The target is 2-C-methyl-D-erythritol 4-phosphate cytidylyltransferase from Thermus thermophilus: MEVSVLIPAAGNGLRLGRGPKAFLQVGGRTLLEWTLAAFRDAAEVLVALPPGAEPPKGLGAVFLEGGATRQASVARLLEAASLPLVLVHDVARPFVSRGLVARVLEAAQRSGAAVPVLPVPDTLMAPEGEAYGRVVPREAFRLVQTPQGFFTALLREAHAYARRKGLEASDDAQLVQALGYPVALVEGEATAFKITHPQDLVLAEALARVWSA

The starting design is an 82-residue minibinder: MSNLEKLQKKLEELLEKEELYTEEDLEEQEEIMEKFFKEHPQYSGWLMLHRFFAAMEDKEEQTAGVRDSAEHLKIFLERKFG

This is the structural model for those sequences.
């Protein structure tokens, strides 16, 4: 695949209490190892690690020091990206299928920017203090995942704009949207869940036993 | 010439220019891209990207963005169709 894969992996995993997320093990492999295996066919893979972390050897990726935030880490990765198309992927989503990657890449080539989404599976309500409150139409919402696909020049402009305006965002799709550029949606996968809380490790261990990308 | 060859030739001309791009430069590039990507709609994002940068109000940002996307498109065409 003629793509630069950018993996912000400098997060410390505070909610998990196990040190840097990149080195957390599931099914005998680190989250970084799972993630790199999912992108082994990419022409270029760049990883931003926590300051002071020793890069693992023999994994076929280029490692650099991440920034203070996910957004800062992605900006540094973008400076090193050498290909016209990028995928940005969270290290905390180790179970990424080839089909998901292909759908994102195809949509990004068609329109310049694409992200995977899932429908909201449960009722959404706005609480009234400690009480059950107004139900909102979940059909108007989507859960957003990675990998997110962009033309490299577009995402670089989005990050440059964000720096000039002091914009902070939780994902790259928001930065591209802030330029006024449309971000296409593709179908996501429930298996590409983000490992955030200790209970996610139970699911991740079970999935790791049967996962094939 | 094929639409691919026309596009590749225009990209070389655009990338050799050191001055700011004129409205004519941008329109000619867009017209050639429209013809080529009509044949290859799965890659029409490149046309959208050109239009995005070409619409910028600041002429230096406009030229820099159009040049950057043209350089990347040249690499893409060589790898995909070369």
């Amino acid at each position: 695949m003629e793509v630069s894969v950018l993996i912000p992996a400098a997060g410390n995993g505070l909610r998990l209490g196990r040190g840097p997320k990149a080195f957390l093990q599931v099914g005998g492999r680190t989250l970084l190892e799972w993630t790199l295996a999912a992108f082994r066919d990419a022409a270029e893979v760049l990883v931003a690690l926590p300051p002071g972390a020793e890069p693992p050897k023999g994994l076929g990726a280029v490692f650099l020091e991440g920034g203070a935030t996910r957004q800062a880490s992605v900006a540094r990765l973008l400076e090193a990206a050498s290909l016209p198309l990028v995928l940005v992927h969270d290290v905390a989503r180790p179970f990424v299928s080839r089909g998901l990657v292909a759908r994102v890449l195809e949509a990004a080539q068609r329109s310049g920017a694409a992200v995977p989404v899932l429908p909201v599976p449960d009722t959404l309500m706005a609480p009234e203090g400690e009480a059950y409150g107004r139900v909102v139409p979940r059909e108007a919402f989507r859960l957003v995942q990675t990998p997110q696909g962009f033309f490299t020049a577009l995402l670089r402009e989005a990050h440059a704009y964000a720096r000039r305006k002091g914009l902070e965002a939780s994902d790259d799709a928001q930065l591209v949207q802030a330029l006024g550029y449309p971000v296409a949606l593709v179908e996501g996968e429930a298996t590409a869940f983000k490992i955030t809380h200790p209970q996610d490790l139970v699911l991740a261990e079970a999935l790791a036993r049967v996962w094939s990308a | 010439m094929s639409n691919l060859e026309k596009l590749q030739k225009k990209l070389e001309e655009l990338l050799e220019k050191e001055e700011l791009y004129t409205e004519e430069d941008l329109e000619e590039q867009e017209e050639i891209m429209e013809k080529f990507f009509k044949e290859h709609p799965q890659y029409s994002g490149w046309l959208m990207l050109h239009r995005f940068f070409a619409a910028m109000e600041d002429k230096e940002e406009q030229t820099a963005g159009v040049r950057d996307s043209a350089e990347h498109l040249k690499i893409f065409l060589e790898r995909k169709f070369g």

The site combines a largely nonpolar patch of the target (Pro84, Phe151, Ala153, Leu154, Leu179 and Tyr181) with polar neighbours. The binder's third helix covers the patch with Trp46, Met48, Leu49, Phe52 and Phe53. Around the start of that helix, Gln42, Ser44 and Gly45 hydrogen bond to the target's backbone in the Gln109–Arg110 stretch. The binder's fourth helix adds His72 and Ile75 against target Pro84, and a salt bridge from Arg79 to target Glu2.

All structures and changes in binding described here come from computation, not experiment. Each design is built on the reference, the best design so far, and compared with it. Mutations are always in the binder.

## Design 1: position 72

The mutation is asparagine in place of His72, whose ring rests against target Pro84 and Thr152. The design ranks worse than the start, which remains the reference. Asparagine keeps the proline contact but loses the threonine, so it probably fills this spot less well. New contacts elsewhere do not make up the difference.

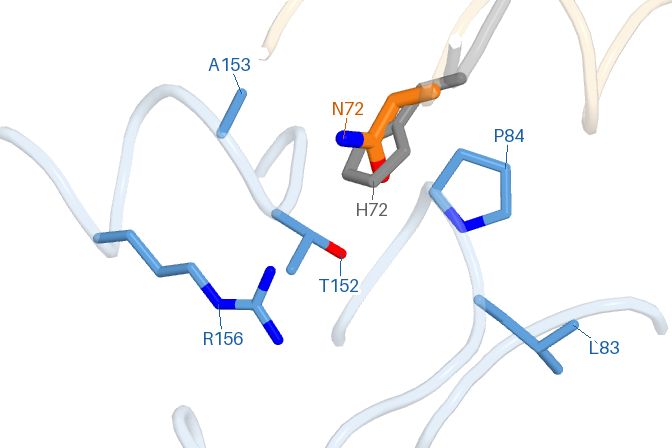
Asparagine (orange) in place of binder His72 (gray), with target residues in blue, including Pro84, Thr152 and Arg156. Dashes in these pictures mark polar contacts in a single prediction; the text counts only contacts that most of the models share.

## Design 2: position 53

Glycine in place of Phe53 removes a ring that lies against target Ala153 and Glu157. This is predicted to weaken binding, and phenylalanine stays. Glycine makes no lasting contact with the target. Lost packing is the likely cost, and glycine may also loosen the third helix.

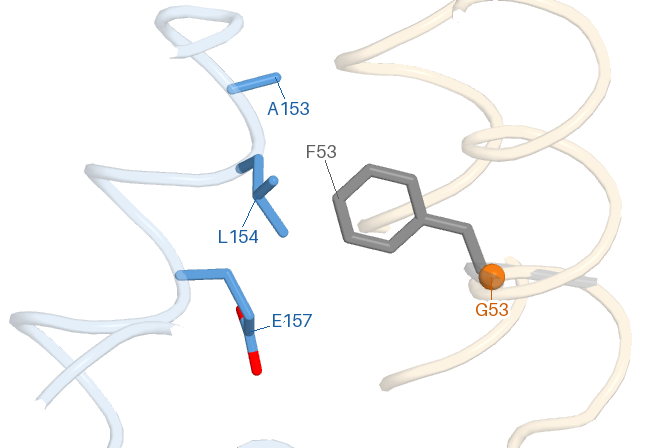
Glycine in place of binder Phe53, with target Ala153, Leu154 and Glu157.

## Design 3: position 38

Glutamate in place of Lys38 reverses a charge on the second helix, at a position with no stable target contact. The prediction is essentially unchanged, and the mutation is not kept. Glutamate does not engage the target either, which probably explains the indifference.

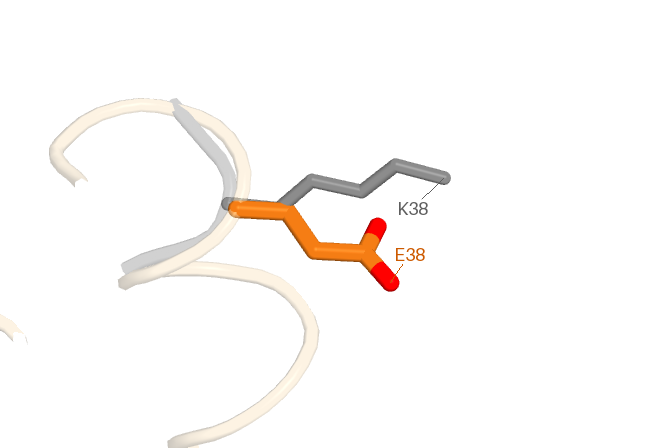
Glutamate in place of binder Lys38, with no target residue near enough to show.

## Design 4: position 48

This design has tyrosine in place of Met48, which sits against target Ser111 and Tyr181. It comes out far behind in the prediction and is dropped. The binder can no longer be placed reliably on the target, so there are no new contacts to interpret. A rigid, bulky ring may not fit where flexible methionine does.

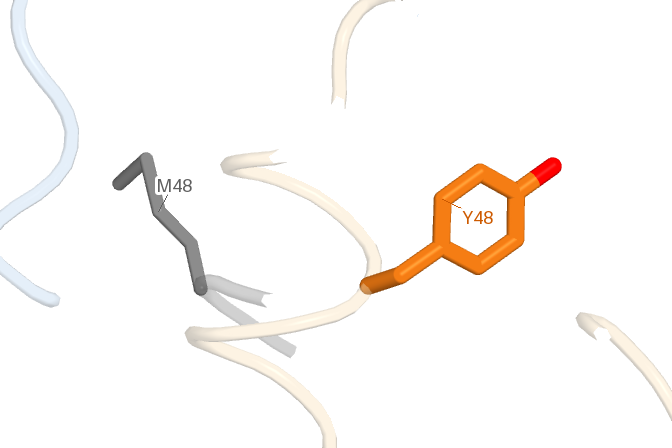
Tyrosine in place of binder Met48, with the old binder overlaid on the new pose and no target residue near enough to show.

## Design 5: position 68

Glutamate in place of Asp68 lengthens a fourth-helix side chain that only grazes target Ala153. The mutation is predicted to strengthen binding, and this design becomes the reference. Glu68 settles against that alanine and forms a salt bridge with target Arg156. The charge is the same, so the gain likely comes from the reach of one extra methylene.

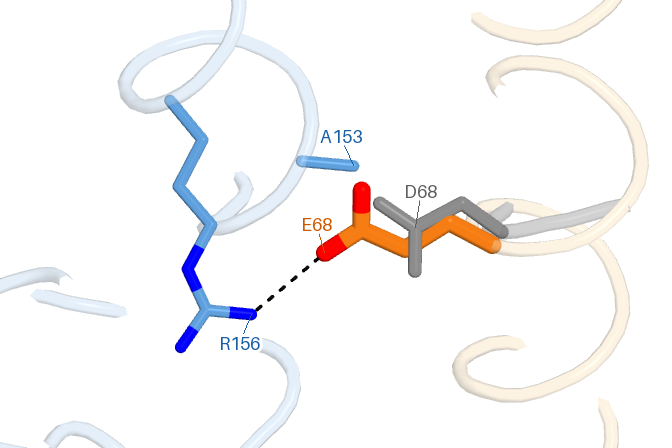
Glutamate in place of binder Asp68, with target Ala153 and Arg156.

## Design 6: position 42

Next is glutamate in place of Gln42, a loop residue whose backbone hydrogen bonds to that of target Arg110. The design ranks level with the reference and is not adopted. The hydrogen bond persists, as is reasonable for one that uses no side-chain atoms.

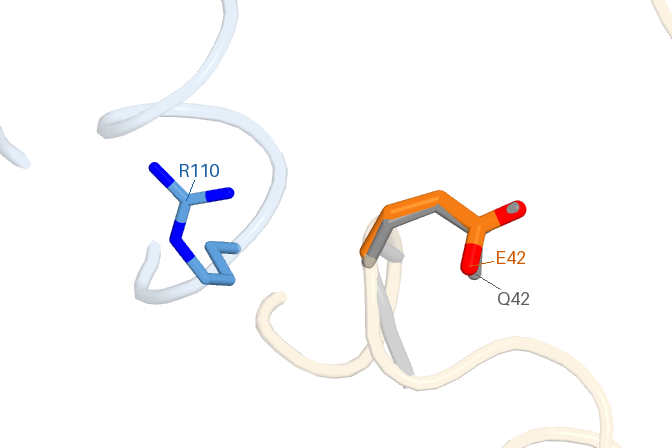
Glutamate in place of binder Gln42, with target Arg110.

## Design 7: positions 42 and 68

Glutamate in place of Gln42 now comes with aspartate in place of Glu68. In the reference, Gln42 bonds to the backbone of target Arg110, while Glu68 touches target Ala153 and pairs with target Arg156. The combination ranks worse and is discarded. Asp68 keeps the alanine contact without the salt bridge, and Glu42 only brushes target Gln109 and Arg110. Since Glu42 alone is neutral, the shorter acid is the likelier cause.

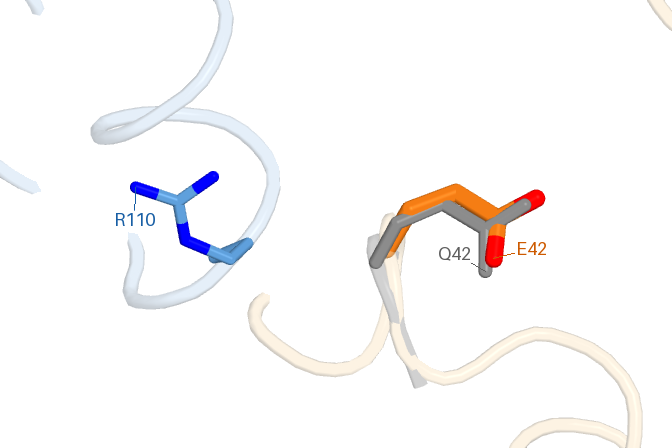
Glutamate in place of binder Gln42, shown beside target Arg110.

## Design 8: positions 48 and 72

Lysine in place of Met48 is paired with asparagine in place of His72. The methionine contacts target Ser111 and Tyr181, and the histidine target Pro84 and Thr152. The prediction is about even, so the reference stands. Lys48 retains both of methionine's partners and adds target Pro182, while Asn72 again loses the threonine. Asparagine alone ranks worse in design 1, so lysine may be offsetting it, although the background now differs.

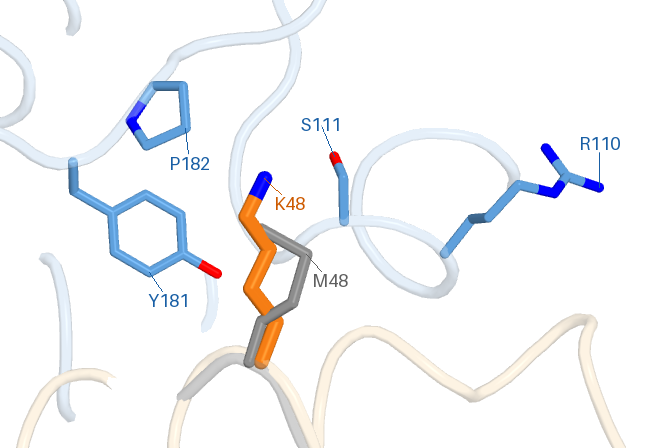
Lysine in place of binder Met48, with target Arg110, Ser111, Tyr181 and Pro182.

## Design 9: position 72

Arginine in place of His72 puts a long, positive side chain where the ring meets target Pro84 and Thr152. The design ranks far worse, and histidine stays. Arg72 keeps both contacts and even hydrogen bonds to the target's backbone at Ala81, Ser82 and Leu83. However, it lies close to target Arg156, and repulsion between the two plausibly outweighs the added bonds.

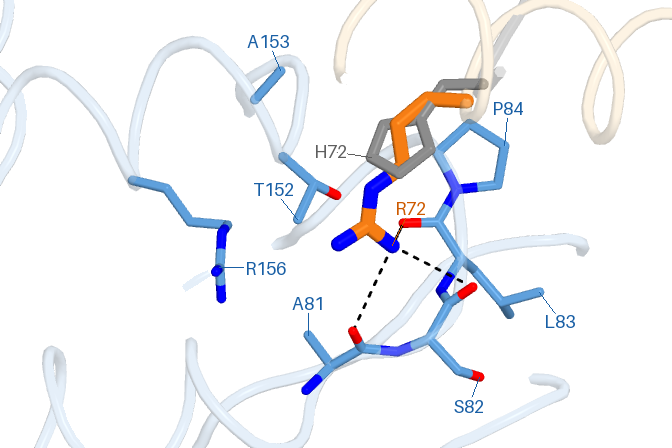
Arginine in place of binder His72, with target residues including Ala81, Ser82, Leu83, Pro84, Thr152 and Arg156.

## Design 10: positions 51 and 68

The mutations are lysine in place of Arg51, which has no persistent target contact, and aspartate in place of Glu68, the partner of target Ala153 and Arg156. Together they come out behind in the prediction, and neither is kept. Lys51 also stays out of the interface, while Asp68 touches only the alanine. As in design 7, the missing salt bridge is the probable cause.

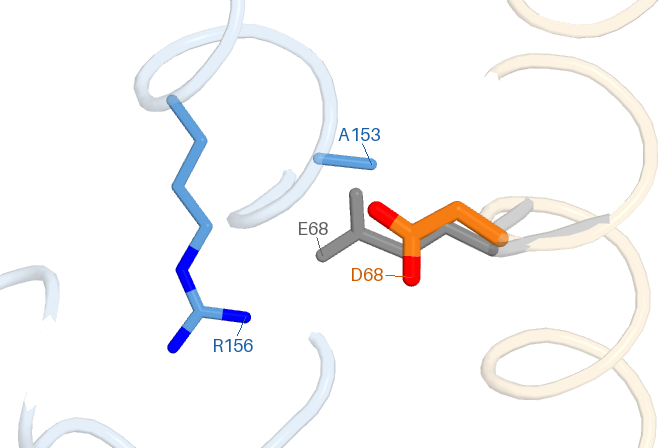
Aspartate in place of binder Glu68, with target Ala153 and Arg156.

## Design 11: positions 45 and 68

This design carries glutamine in place of Gly45 and histidine in place of Glu68. The glycine bonds backbone to backbone with target Gln109 and Arg110, and the glutamate engages target Ala153 and Arg156. Binding is predicted to weaken greatly, so the reference holds.

The binder shifts: Gln45 now lies against target Pro84 and Phe151, and His68 touches target Arg156 and hydrogen bonds to target Glu157. Binder residues 42 to 45 lose their hold on target Gln109 and Arg110. A side chain at 45 may block that close approach, but the salt bridge is lost too, and the effects cannot be separated.

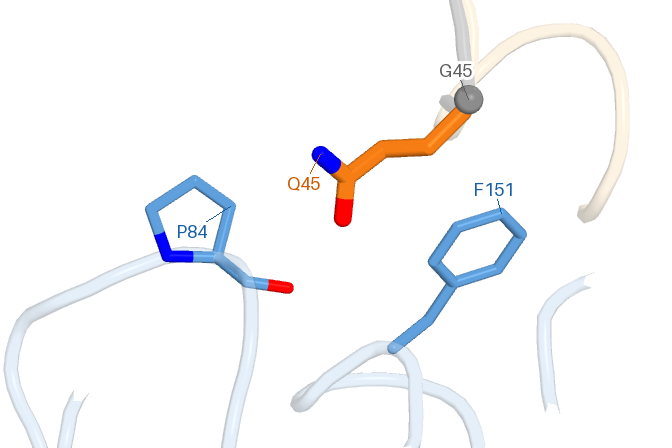
Glutamine in place of binder Gly45, with target Pro84 and Phe151 and the old binder overlaid on the new pose.

## Design 12: position 68

Glutamine in place of Glu68 keeps the length but removes the charge of the residue facing target Ala153 and Arg156. The design probably ranks worse and is not carried forward. Gln68 still meets the alanine and offers the arginine a hydrogen bond instead of a salt bridge. This tentatively suggests that charge matters as well as reach.

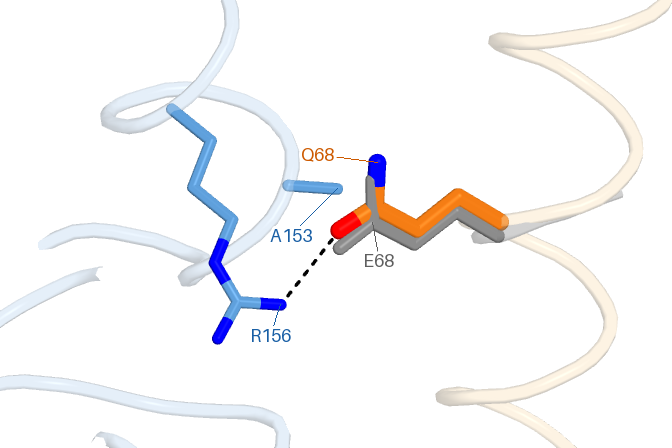
Glutamine in place of binder Glu68, with target Ala153 and Arg156.

## Design 13: positions 48 and 69

Lysine in place of Met48 is combined with methionine in place of Ser69. Met48 leans on target Ser111 and Tyr181, whereas Ser69 has no regular partner on the target. The design comes out slightly ahead in the prediction and becomes the reference, with both mutations. Lys48 touches only target Ser111, and Met69 makes no lasting contact. The contacts do not explain the gain, and neither mutation can be credited alone.

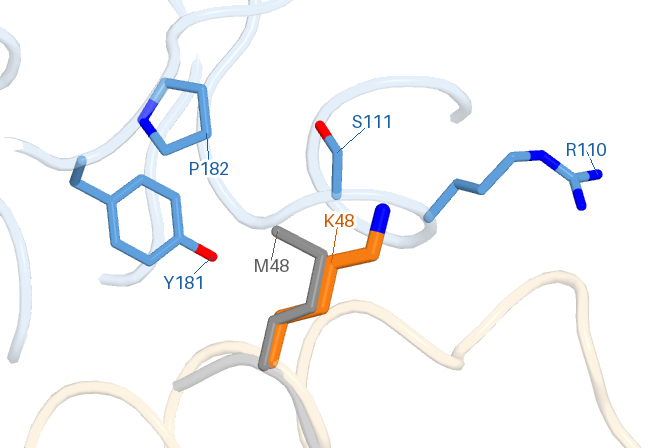
Lysine in place of binder Met48, shown with target Arg110, Ser111, Tyr181 and Pro182.

## Design 14: position 48

Valine in place of Lys48 puts a short, branched side chain where lysine meets target Ser111. The result ranks far worse, and lysine is retained. Val48 touches target Tyr181 instead, and binder Gln42, Tyr43 and Ser44 lose their contacts with target Gln109 and Arg110. Taken with the tyrosine result, this suggests that position 48 needs a long, flexible side chain more than a hydrophobic one. Valine is also a poor helix former.

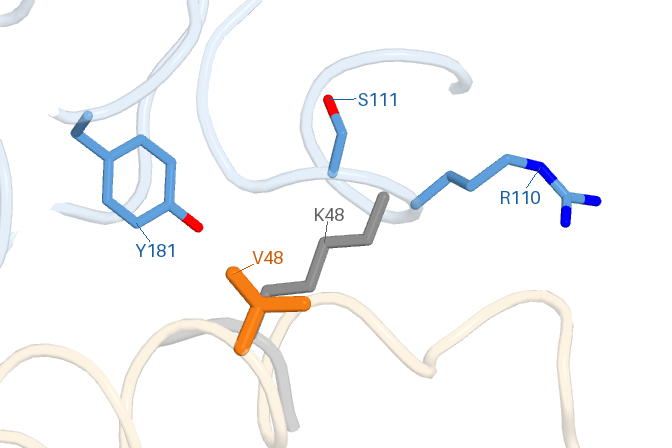
Valine in place of binder Lys48, with target Arg110, Ser111 and Tyr181.

## Design 15: positions 48 and 56

Here glutamine in place of Lys48 accompanies lysine in place of Met56. The old residues touch target Ser111 and Glu157, respectively. Predicted binding hardly moves, and the reference is unchanged. Gln48 only skims target Ser111 and Tyr181. Lys56, in a loop, forms a salt bridge with target Glu157 but also approaches target Arg164. Attraction and repulsion may cancel, or the two mutations may offset each other.

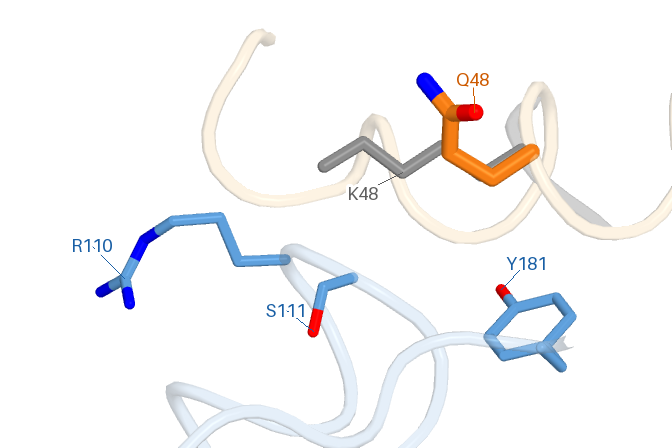
Glutamine in place of binder Lys48, with target Arg110, Ser111 and Tyr181.

## Design 16: position 65

Alanine in place of Gly65 adds a methyl group in the fourth helix, where glycine has no sustained target contact. The design ranks slightly better and becomes the reference. Alanine makes no such contact either, and small shifts at binder Phe52 and Met56 offer no clear explanation. It may simply steady the helix, since alanine favors that conformation far more than glycine does.

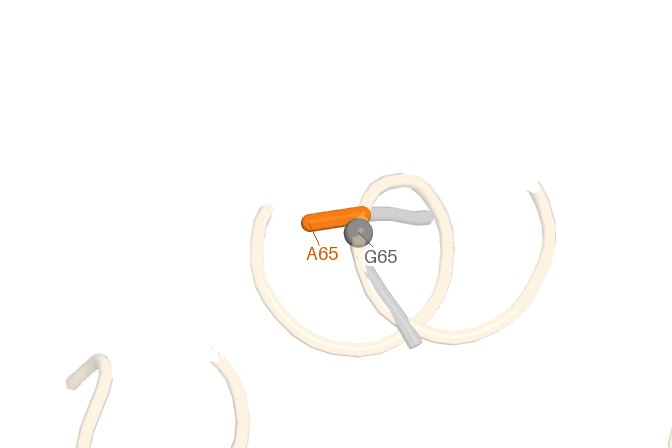
Alanine in place of binder Gly65, with no target residue near enough to show.

## Design 17: positions 44 and 49

The mutations are glutamate in place of Ser44, which hydrogen bonds to the backbone of target Arg110, and phenylalanine in place of Leu49, which nestles against target Phe151 and Leu154. The pair is predicted to weaken binding and is not kept. Phe49 retains leucine's partners and adds target Ala153. Glu44 still touches the arginine, but the hydrogen bonds from binder positions 42 and 44 are gone. That loss or crowding by the larger ring could be responsible.

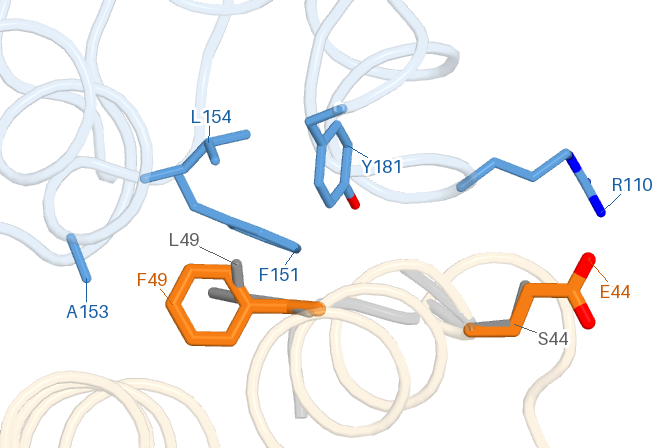
Glutamate in place of binder Ser44 and phenylalanine in place of binder Leu49, with target Arg110, Phe151, Ala153, Leu154 and Tyr181.

## The resulting binder

The best design overall is design 16: MSNLEKLQKKLEELLEKEELYTEEDLEEQEEIMEKFFKEHPQYSGWLKLHRFFAAMEDKEEQTAAVREMAEHLKIFLERKFG

It ranks far better than the start, and its interface is predicted with confidence. It carries lysine in place of Met48, alanine in place of Gly65, glutamate in place of Asp68 and methionine in place of Ser69.

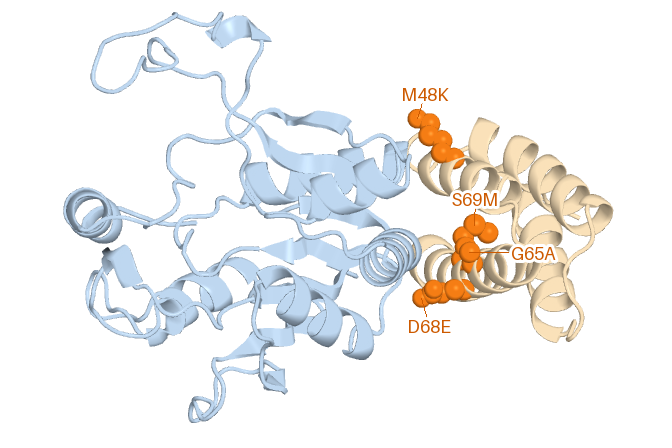
The whole final complex, with the target pale blue, the binder pale orange and the side chains that differ from the start as orange spheres.

## What this target wants

The predictions favor a binder that covers the nonpolar patch with Trp46, Leu49, Phe52 and Phe53, although only Phe53 is tested alone. They also favor keeping binder residues 42 to 45 close to the backbone of target Gln109 and Arg110. Small residues, Ser44 and Gly45, look safest there, though each is replaced only alongside another mutation.

The clearest gain comes from glutamate at binder position 68, apparently because it has both the reach and the charge to pair with target Arg156. Histidine is the best residue tried at binder position 72, and position 48 suits a long, flexible side chain such as lysine or methionine. The final model also has salt bridges from binder Glu61 to target Arg164 and from binder Arg79 to target Glu2, neither probed by mutation. Away from the contacts, alanine at 65 gives a slight predicted benefit.

On the binder, the predictions argue against tyrosine or valine at 48, removing the ring at 53, shortening or probably neutralizing the acid at 68, and asparagine or especially arginine at 72, where the latter brings a positive charge close to target Arg156.